# Supplementary Note: Substitutions in a Helical Minibinder Against a Fis-Family Transcriptional Regulator

## The chemical problem

The target site was a helical surface on which greasy and charged residues sat side by side. Isoleucines and leucines offered a nonpolar strip, while glutamates, lysines and arginines lined its edges and interrupted it. A binder therefore had to cover the nonpolar strip with side chains of suitable size and also place charges opposite their partners.

The target was a Fis-family transcriptional regulator from *Acinetobacter*, possibly one domain of it. The binder was a 90-residue minibinder. All structures and binding outcomes described here were computed from predicted models; none was measured.

Target sequence: MLREDDIEQAIKEGKTKNLIEHLEDIIAQKALVITNGNMTRAAELISLNRGTLAKRNKRFLQKRAAG

Starting binder sequence: SPPEETPAERAFKAEIFQQIEMILRAFARRFGVDPAEFDRLIEEAARHPDDLEAIFEILRRYLPGVDPDDLRRLASLFMRYLRYRREEQQ

In silico complex, binder last:
Amino acid sequence: MLREDDIEQAIKEGKTKNLIEHLEDIIAQKALVITNGNMTRAAELISLNRGTLAKRNKRFLQKRAAG
Amino acid sequence: SPPEETPAERAFKAEIFQQIEMILRAFARRFGVDPAEFDRLIEEAARHPDDLEAIFEILRRYLPGVDPDDLRRLASLFMRYLRYRREEQQ
Repeated sequence: MLREDDIEQAIKEGKTKNLIEHLEDIIAQKALVITNGNMTRAAELISLNRGTLAKRNKRFLQKRAAG
Repeated sequence: SPPEETPAERAFKAEIFQQIEMILRAFARRFGVDPAEFDRLIEEAARHPDDLEAIFEILRRYLPGVDPDDLRRLASLFMRYLRYRREEQQ
């Protein structure tokens, strides 16, 4: 999860979009780990549309493969 | 009925709740909303926990210096926080 210092710095720099997107990616990743890859259960757990979760997971996996 | 939440799932939801609150409080501090005003913001928004437009308008009143696109992002986060808060009260 994000550290308070990093949150405050991002807000100070006006990077609100990046901050929120980063948090949402972390939440989606952790939800899938906790539910053993069960997309439907993970979406329910974090109150997110399943299609939205699938898009975030695909984006995350693409970043890890590149990195 | 849905499957019972595990202790790990409950702990994770609590972590999400605390993270969203931390972000909301950081914005409040940045834009001059004191803790008492922030508590009032929470109370007011909690009356409309499923109404994104109502939450957006409440945020706009308390955080008038925040760009509207950012307020919409915050409103979406805030709505998830309020839903979690409601679950904690049941």

In the starting model, helix 1 of the binder supplied most of the contacts. Its F12, I16, I23 and F27 lay along the nonpolar strip, E9 paired with target R41, and R29 paired with target E4 and E8. Helix 4 added D70, R73, L77 and R80. Each variant below was compared with the template, meaning the best design up to that point.

## R to M at position 80

Predicted affinity improved over the template with R to M at position 80, and the substitution was carried forward. This helix 4 residue had formed a salt bridge with target E24 and a side-chain hydrogen bond to the backbone of I46, but it also sat close to the like-charged R56. M80 gave up the polar contacts and packed against I46. Removing a positive charge from the neighborhood of R56 may have outweighed the lost salt bridge.

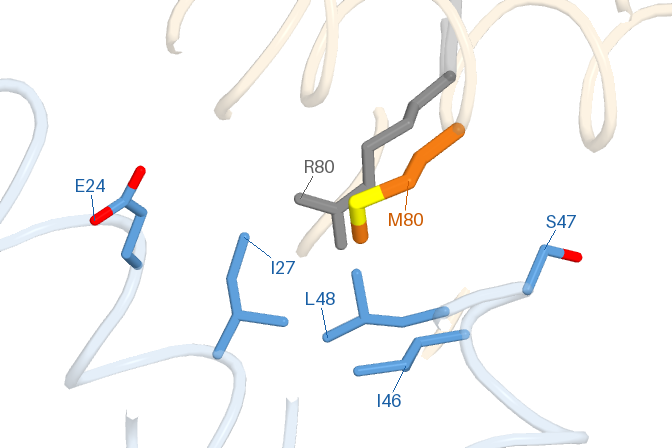
R to M at position 80, with target residues E24, I27, I46, S47 and L48; the old side chain is gray, the new one orange and the target's residues blue. These views use one predicted model apiece and draw its polar contacts as dashes; the text counts only contacts that most of the models share.

## M to R at position 22

Next to the template, the variant with M to R at position 22 was predicted to bind the target worse, and the template stayed as it was. M22, on helix 1, had packed against target E4 and I7. R22 made only slight contact with L2 and I7, and formed no salt bridge with E4. A charged side chain probably suited this partly nonpolar spot less well than methionine did.

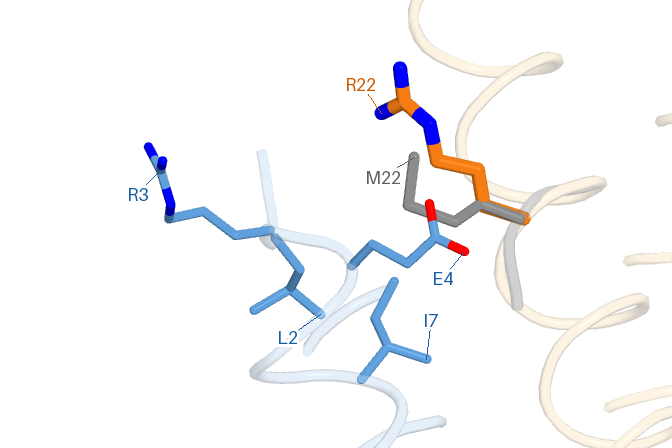
M to R at position 22, with target residues L2, R3, E4 and I7.

## M to W at position 22

Modelled against the target, W in place of M at position 22 gave a large loss in affinity, so M22 was kept. The contacts do not account for this, because W22 still packed against target E4 and I7. Elsewhere, binder D70 gained a contact with I20 and F27 lost one with L19. The greater bulk of tryptophan may have been hard to accommodate, though the model shows no direct sign of it.

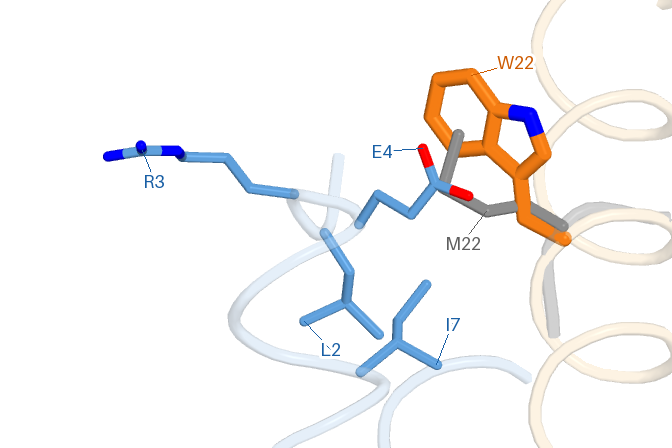
M to W at position 22, with target residues L2, R3, E4 and I7.

## F to V at position 12, K to L at position 13 and M to R at position 80

Per the model, this trio probably left recognition of the target intact, with affinity about the same; it was not adopted. On helix 1, V12 kept the contacts of F12 with target K30 and I34 but lost those with A31, L45 and I46. L13 packed against L45, as K13 had. R80 replaced the packing of M80 on I46 with a side-chain hydrogen bond to the backbone of S47. Binder E15 also gained a salt bridge with K30 while losing its contact with M1. Gains and losses may have offset one another, and the separate effects cannot be told apart.

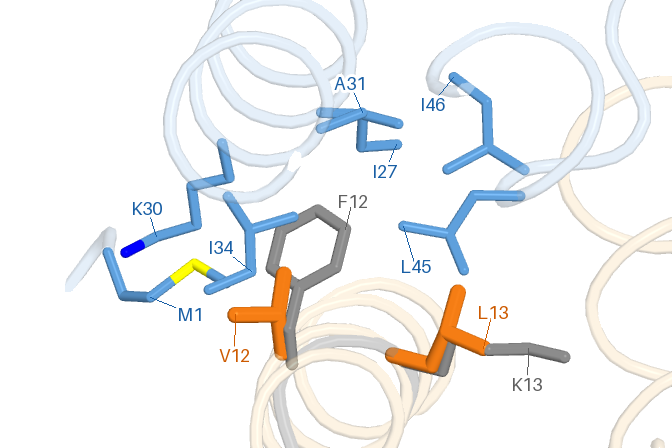
F to V at position 12 and K to L at position 13, with target residues M1, I27, K30, A31, I34, L45 and I46.

## I to Y at position 16

The model suggested that I to Y at position 16 left affinity for the target far lower than before, and I16 was retained. Isoleucine had packed against target M1 and I27 from helix 1. Y16 lost M1, kept I27 and added I26 and K30, so counting neighbors would not have foretold the result. Tyrosine is larger and carries a polar hydroxyl, and either feature may have been a poor match for this largely nonpolar patch.

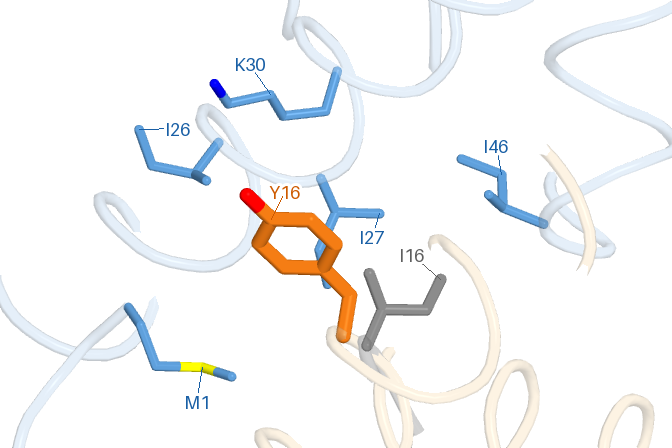
I to Y at position 16, with target residues M1, I26, I27, K30 and I46.

## D to W at position 70

Predicted binding went down sharply with D to W at position 70, and the template was unchanged. D70, on helix 4, had packed against target T16 and K17 and formed a salt bridge with K17. W70 touched T16, K17 and I20 but could not keep the charge pairing. Further away, the salt bridge between binder R29 and target E4 was lost, as was the contact of Q19 with L2. The size of tryptophan may have disturbed the fit, although the contacts alone do not settle the matter.

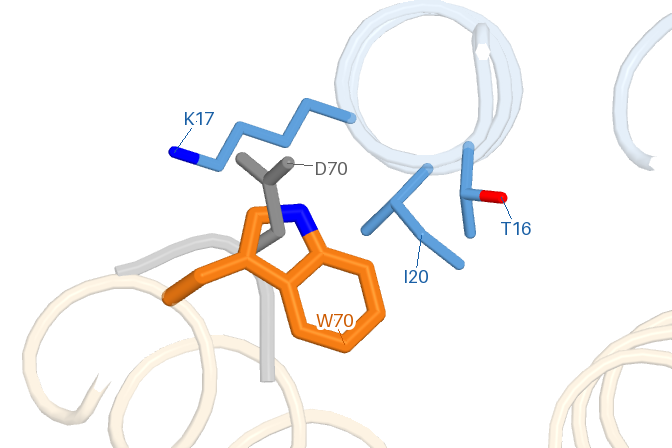
D to W at position 70, with target residues T16, K17 and I20.

## Q to K at position 19, A to G at position 26 and R to L at position 83

Predicted affinity diminished greatly versus the template when these three substitutions were made together, and none was kept. Q19 had packed against target M1 and L2 and hydrogen-bonded through its side chain to the backbone of L2. K19 exchanged all of this for a salt bridge with target E4. A26 had only grazed I7, E8 and I11, and G26 had no steady contact. L83 still packed against S47, as R83 had. The lost contacts of Q19 may have cost more than the new salt bridge returned, but no single substitution can be blamed.

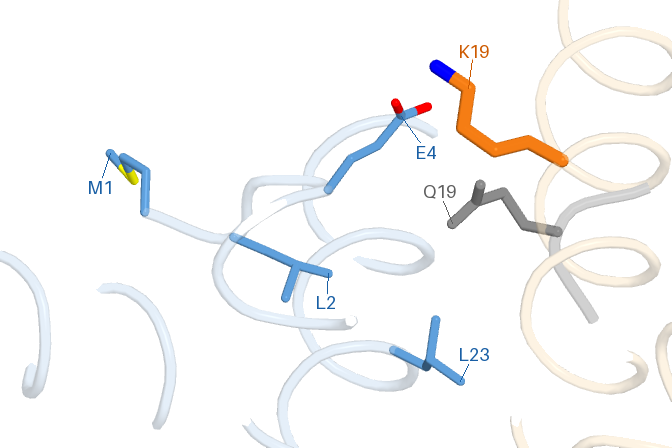
Q to K at position 19, with target residues M1, L2, E4 and L23.

## E to N at position 4

Next to the template, the variant with E to N at position 4 of the binder was predicted to bind the target better, and N4 joined the template. This residue lay in the loop before helix 1. E4 had come only loosely near target R41, whereas N4 made a hydrogen bond to R41 through its own backbone. That bond may explain the gain; the asparagine side chain itself showed no contact.

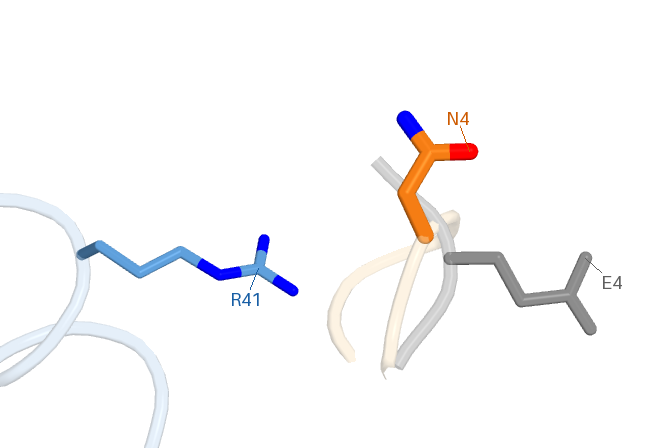
E to N at position 4 of the binder, with target residue R41.

## F to L at position 12, I to V at position 23 and F to I at position 27

Modelled against the target, these three helix 1 substitutions together gave a gain in affinity, and all three were carried forward. L12 kept target K30 and I34 but lost A31 and I46. V23 held I7 and L23 and added L19. I27 kept I11 while giving up T16 and L19. Elsewhere, binder P2 packed against R41, E9 reached I34, and D67 formed a salt bridge with K17, while the salt bridge from R29 to target E4 was lost. Smaller nonpolar side chains may have allowed a better overall fit, but their individual shares are unknown.

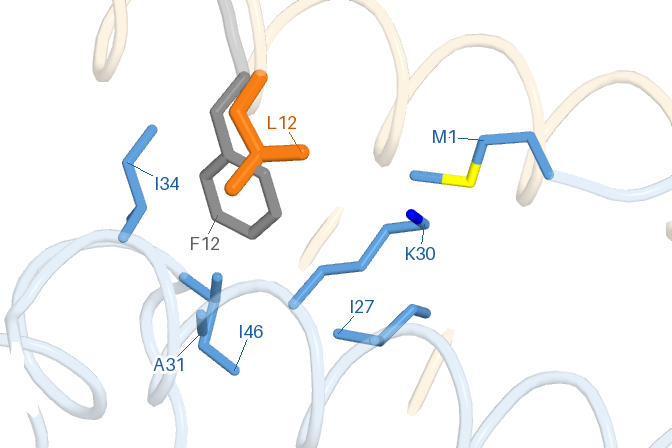
F to L at position 12, with target residues M1, I27, K30, A31, I34 and I46.

## K to Y at position 13, I to Y at position 16 and I to L at position 20

Per the model, this trio probably impaired recognition of the target severely, and the template stayed as it was. Y13 replaced packing on target L45 with a side-chain hydrogen bond to that residue's backbone. Y16 kept I27 but lost M1, and L20 lost I27 and only skimmed L23. Binder P2 also lost its contacts with R41, E44 and L45. New salt bridges from E15 to K30 and from R29 to target E4 did not rescue the prediction. The larger, more polar tyrosine at position 16 is a plausible contributor, since it had been costly alone.

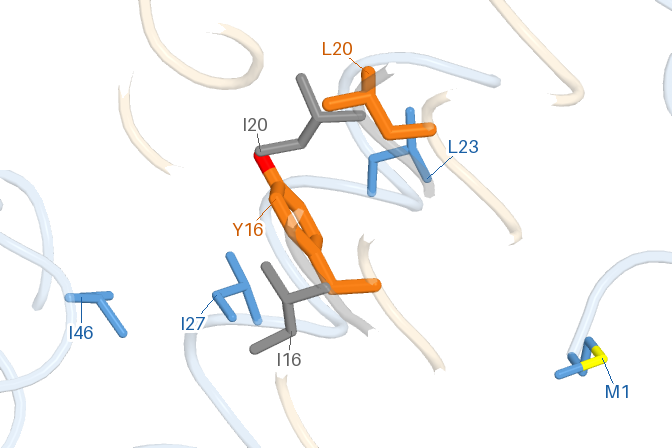
I to Y at position 16 and I to L at position 20, with target residues M1, L23, I27 and I46.

## I to F at position 27, R to Y at position 29 and R to Y at position 73

The model suggested that these three substitutions together left affinity for the target lower than before, and none was adopted. F27 kept target I11 and regained T16. Y29 had no steady contact, where R29 had formed a salt bridge with E8. On helix 4, R73 had paired with E21 and E24 despite lying near K17 and R59; Y73 kept a hydrogen bond to E21 but neither salt bridge. Losing two positive charges that faced acidic target residues may have contributed.

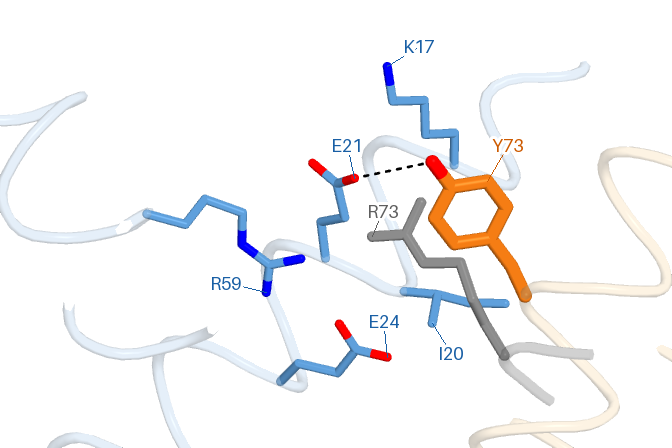
R to Y at position 73, with target residues K17, I20, E21, E24 and R59.

## P to K at position 2, Q to R at position 19 and A to R at position 26

Predicted binding went down steeply with this trio, and the template was retained. P2, in the loop before helix 1, had packed against target R41, E44 and L45; K2 kept only a side-chain hydrogen bond to the backbone of E44. R19 preserved the hydrogen bond to the backbone of L2 but lost the packing on M1 and L2. R26 gained a salt bridge with E8. The neighboring P3 lost its backbone hydrogen bond to R41. Added positive charge near R41 may have been unfavorable, though the three effects were not separated.

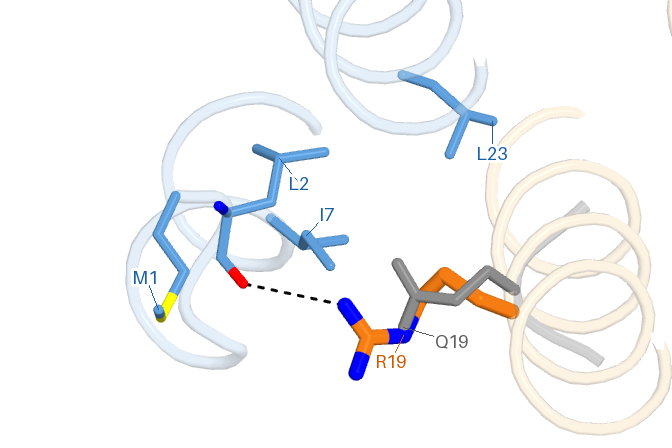
Q to R at position 19, with target residues M1, L2, I7 and L23.

## E to D at position 9, E to Q at position 15 and R to K at position 73

Predicted affinity was much diminished versus the template with these three substitutions, and none was kept. D9 still packed against target I34 but lost L45 and the salt bridge with R41. Q15 lost the contact of E15 with M1. K73 kept I20 and the salt bridge with E24 but not the one with E21. The shorter side chain of aspartate may have failed to reach R41, yet the share of each substitution remains open.

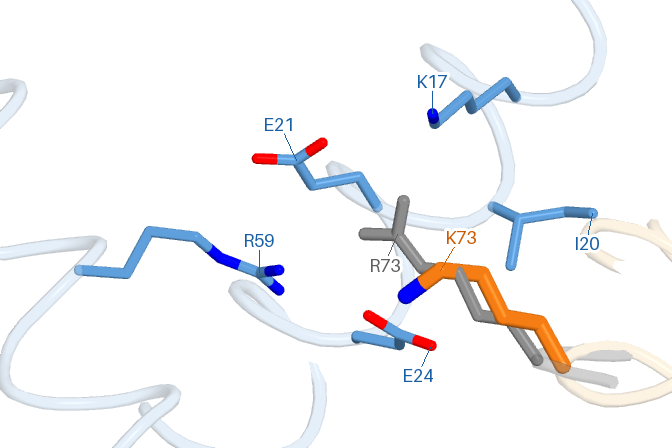
R to K at position 73, with target residues K17, I20, E21, E24 and R59.

## M to T at position 80

Next to the template, the variant with M to T at position 80 was predicted to bind the target about equally well, and M80 was retained. T80 still packed against target I46 and added a side-chain hydrogen bond to its backbone, but lost L48. Binder L77 gained L23 and E24, while P2 lost R41, E44 and L45. The new polar contact may have compensated for the smaller nonpolar surface.

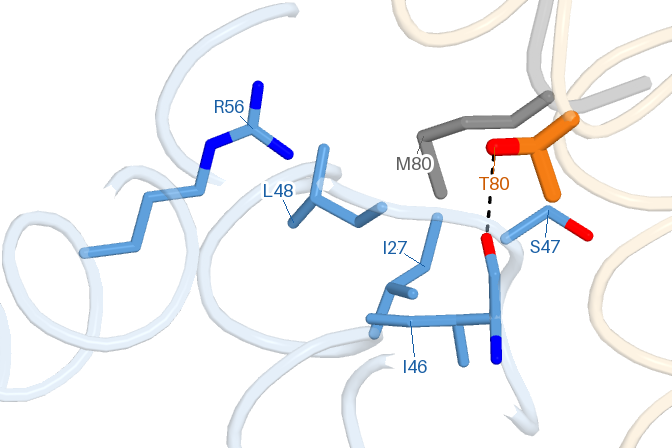
M to T at position 80, with target residues I27, I46, S47, L48 and R56.

## D to L at position 70

Modelled against the target, L in place of D at position 70 gave essentially no change in affinity, and D70 stayed in the template. L70 packed against target T16 and K17 but lost I20 and the salt bridge with K17. Binder R29 also lost its salt bridge with E8. Nonpolar packing by leucine may have made up for the missing charge pair, which suggests that this salt bridge was not indispensable.

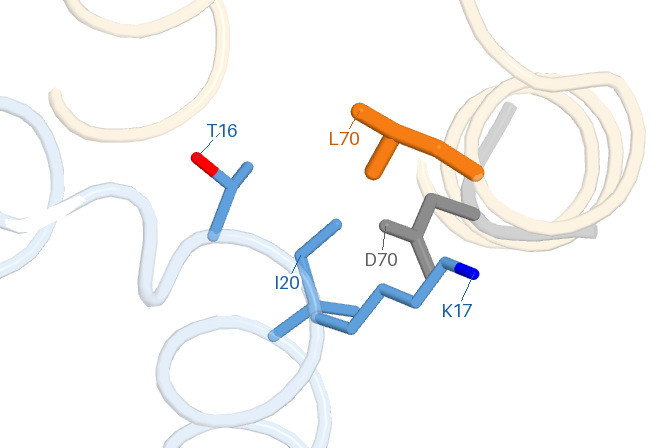
D to L at position 70, with target residues T16, K17 and I20.

## E to L at position 5

Per the model, E to L at position 5 probably impaired recognition of the target, and E5 was kept. Both side chains packed against target L45, so the direct contact does not explain the loss. Nearby, however, binder P2 lost R41 and E44, and P3 lost its backbone hydrogen bond to R41. Weaker contact between this loop and R41 may have been part of the cause.

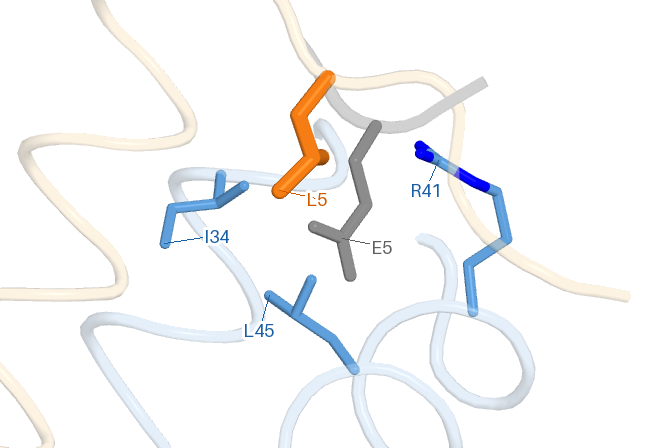
E to L at position 5, with target residues I34, R41 and L45.

## The resulting design

The best design carried M80, N4, L12, V23 and I27, and its predicted affinity was far better than that of the starting binder.

Final binder sequence: SPPNETPAERALKAEIFQQIEMVLRAIARRFGVDPAEFDRLIEEAARHPDDLEAIFEILRRYLPGVDPDDLRRLASLFMMYLRYRREEQQ

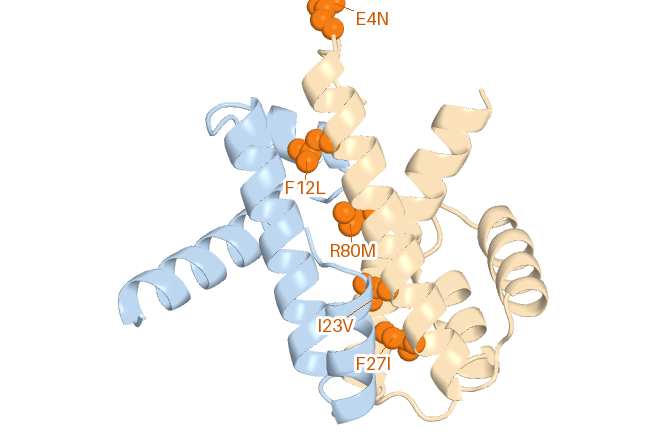
The whole final complex, with the target pale blue, the binder pale orange and the side chains that differ from the start shown as orange spheres.

## What this target wants from a binder

The predictions favored a helix 1 lined with nonpolar side chains of moderate size. Isoleucine at position 16 suited target M1 and I27; tyrosine there was costly alone and again in a losing trio. Methionine at position 22 suited target E4 and I7 better than arginine or tryptophan. L12, V23 and I27 were favored as a set, so the merit of each remains uncertain.

Charge was favored where it had a partner. E9 paired with target R41, R29 with E8, and R73 with E21 and E24; variants altering these residues fared worse, but always in combination. At position 70, aspartate and leucine were predicted to be about equal, while tryptophan was strongly disfavored. At position 80, methionine improved on arginine when tested alone, and threonine matched methionine. Arginine returned there without apparent cost in one trio, so the preference for a neutral side chain is not absolute.

The loop before helix 1 was best left close to R41, with N4 favored over glutamate and E5 over leucine. Q19, which held target L2 by both packing and a hydrogen bond, was also worth keeping, although its lysine and arginine replacements were tested only in trios. Above all, the predictions advise against bulky aromatic side chains at positions 16, 22 and 70, even when they appear to keep or add contacts.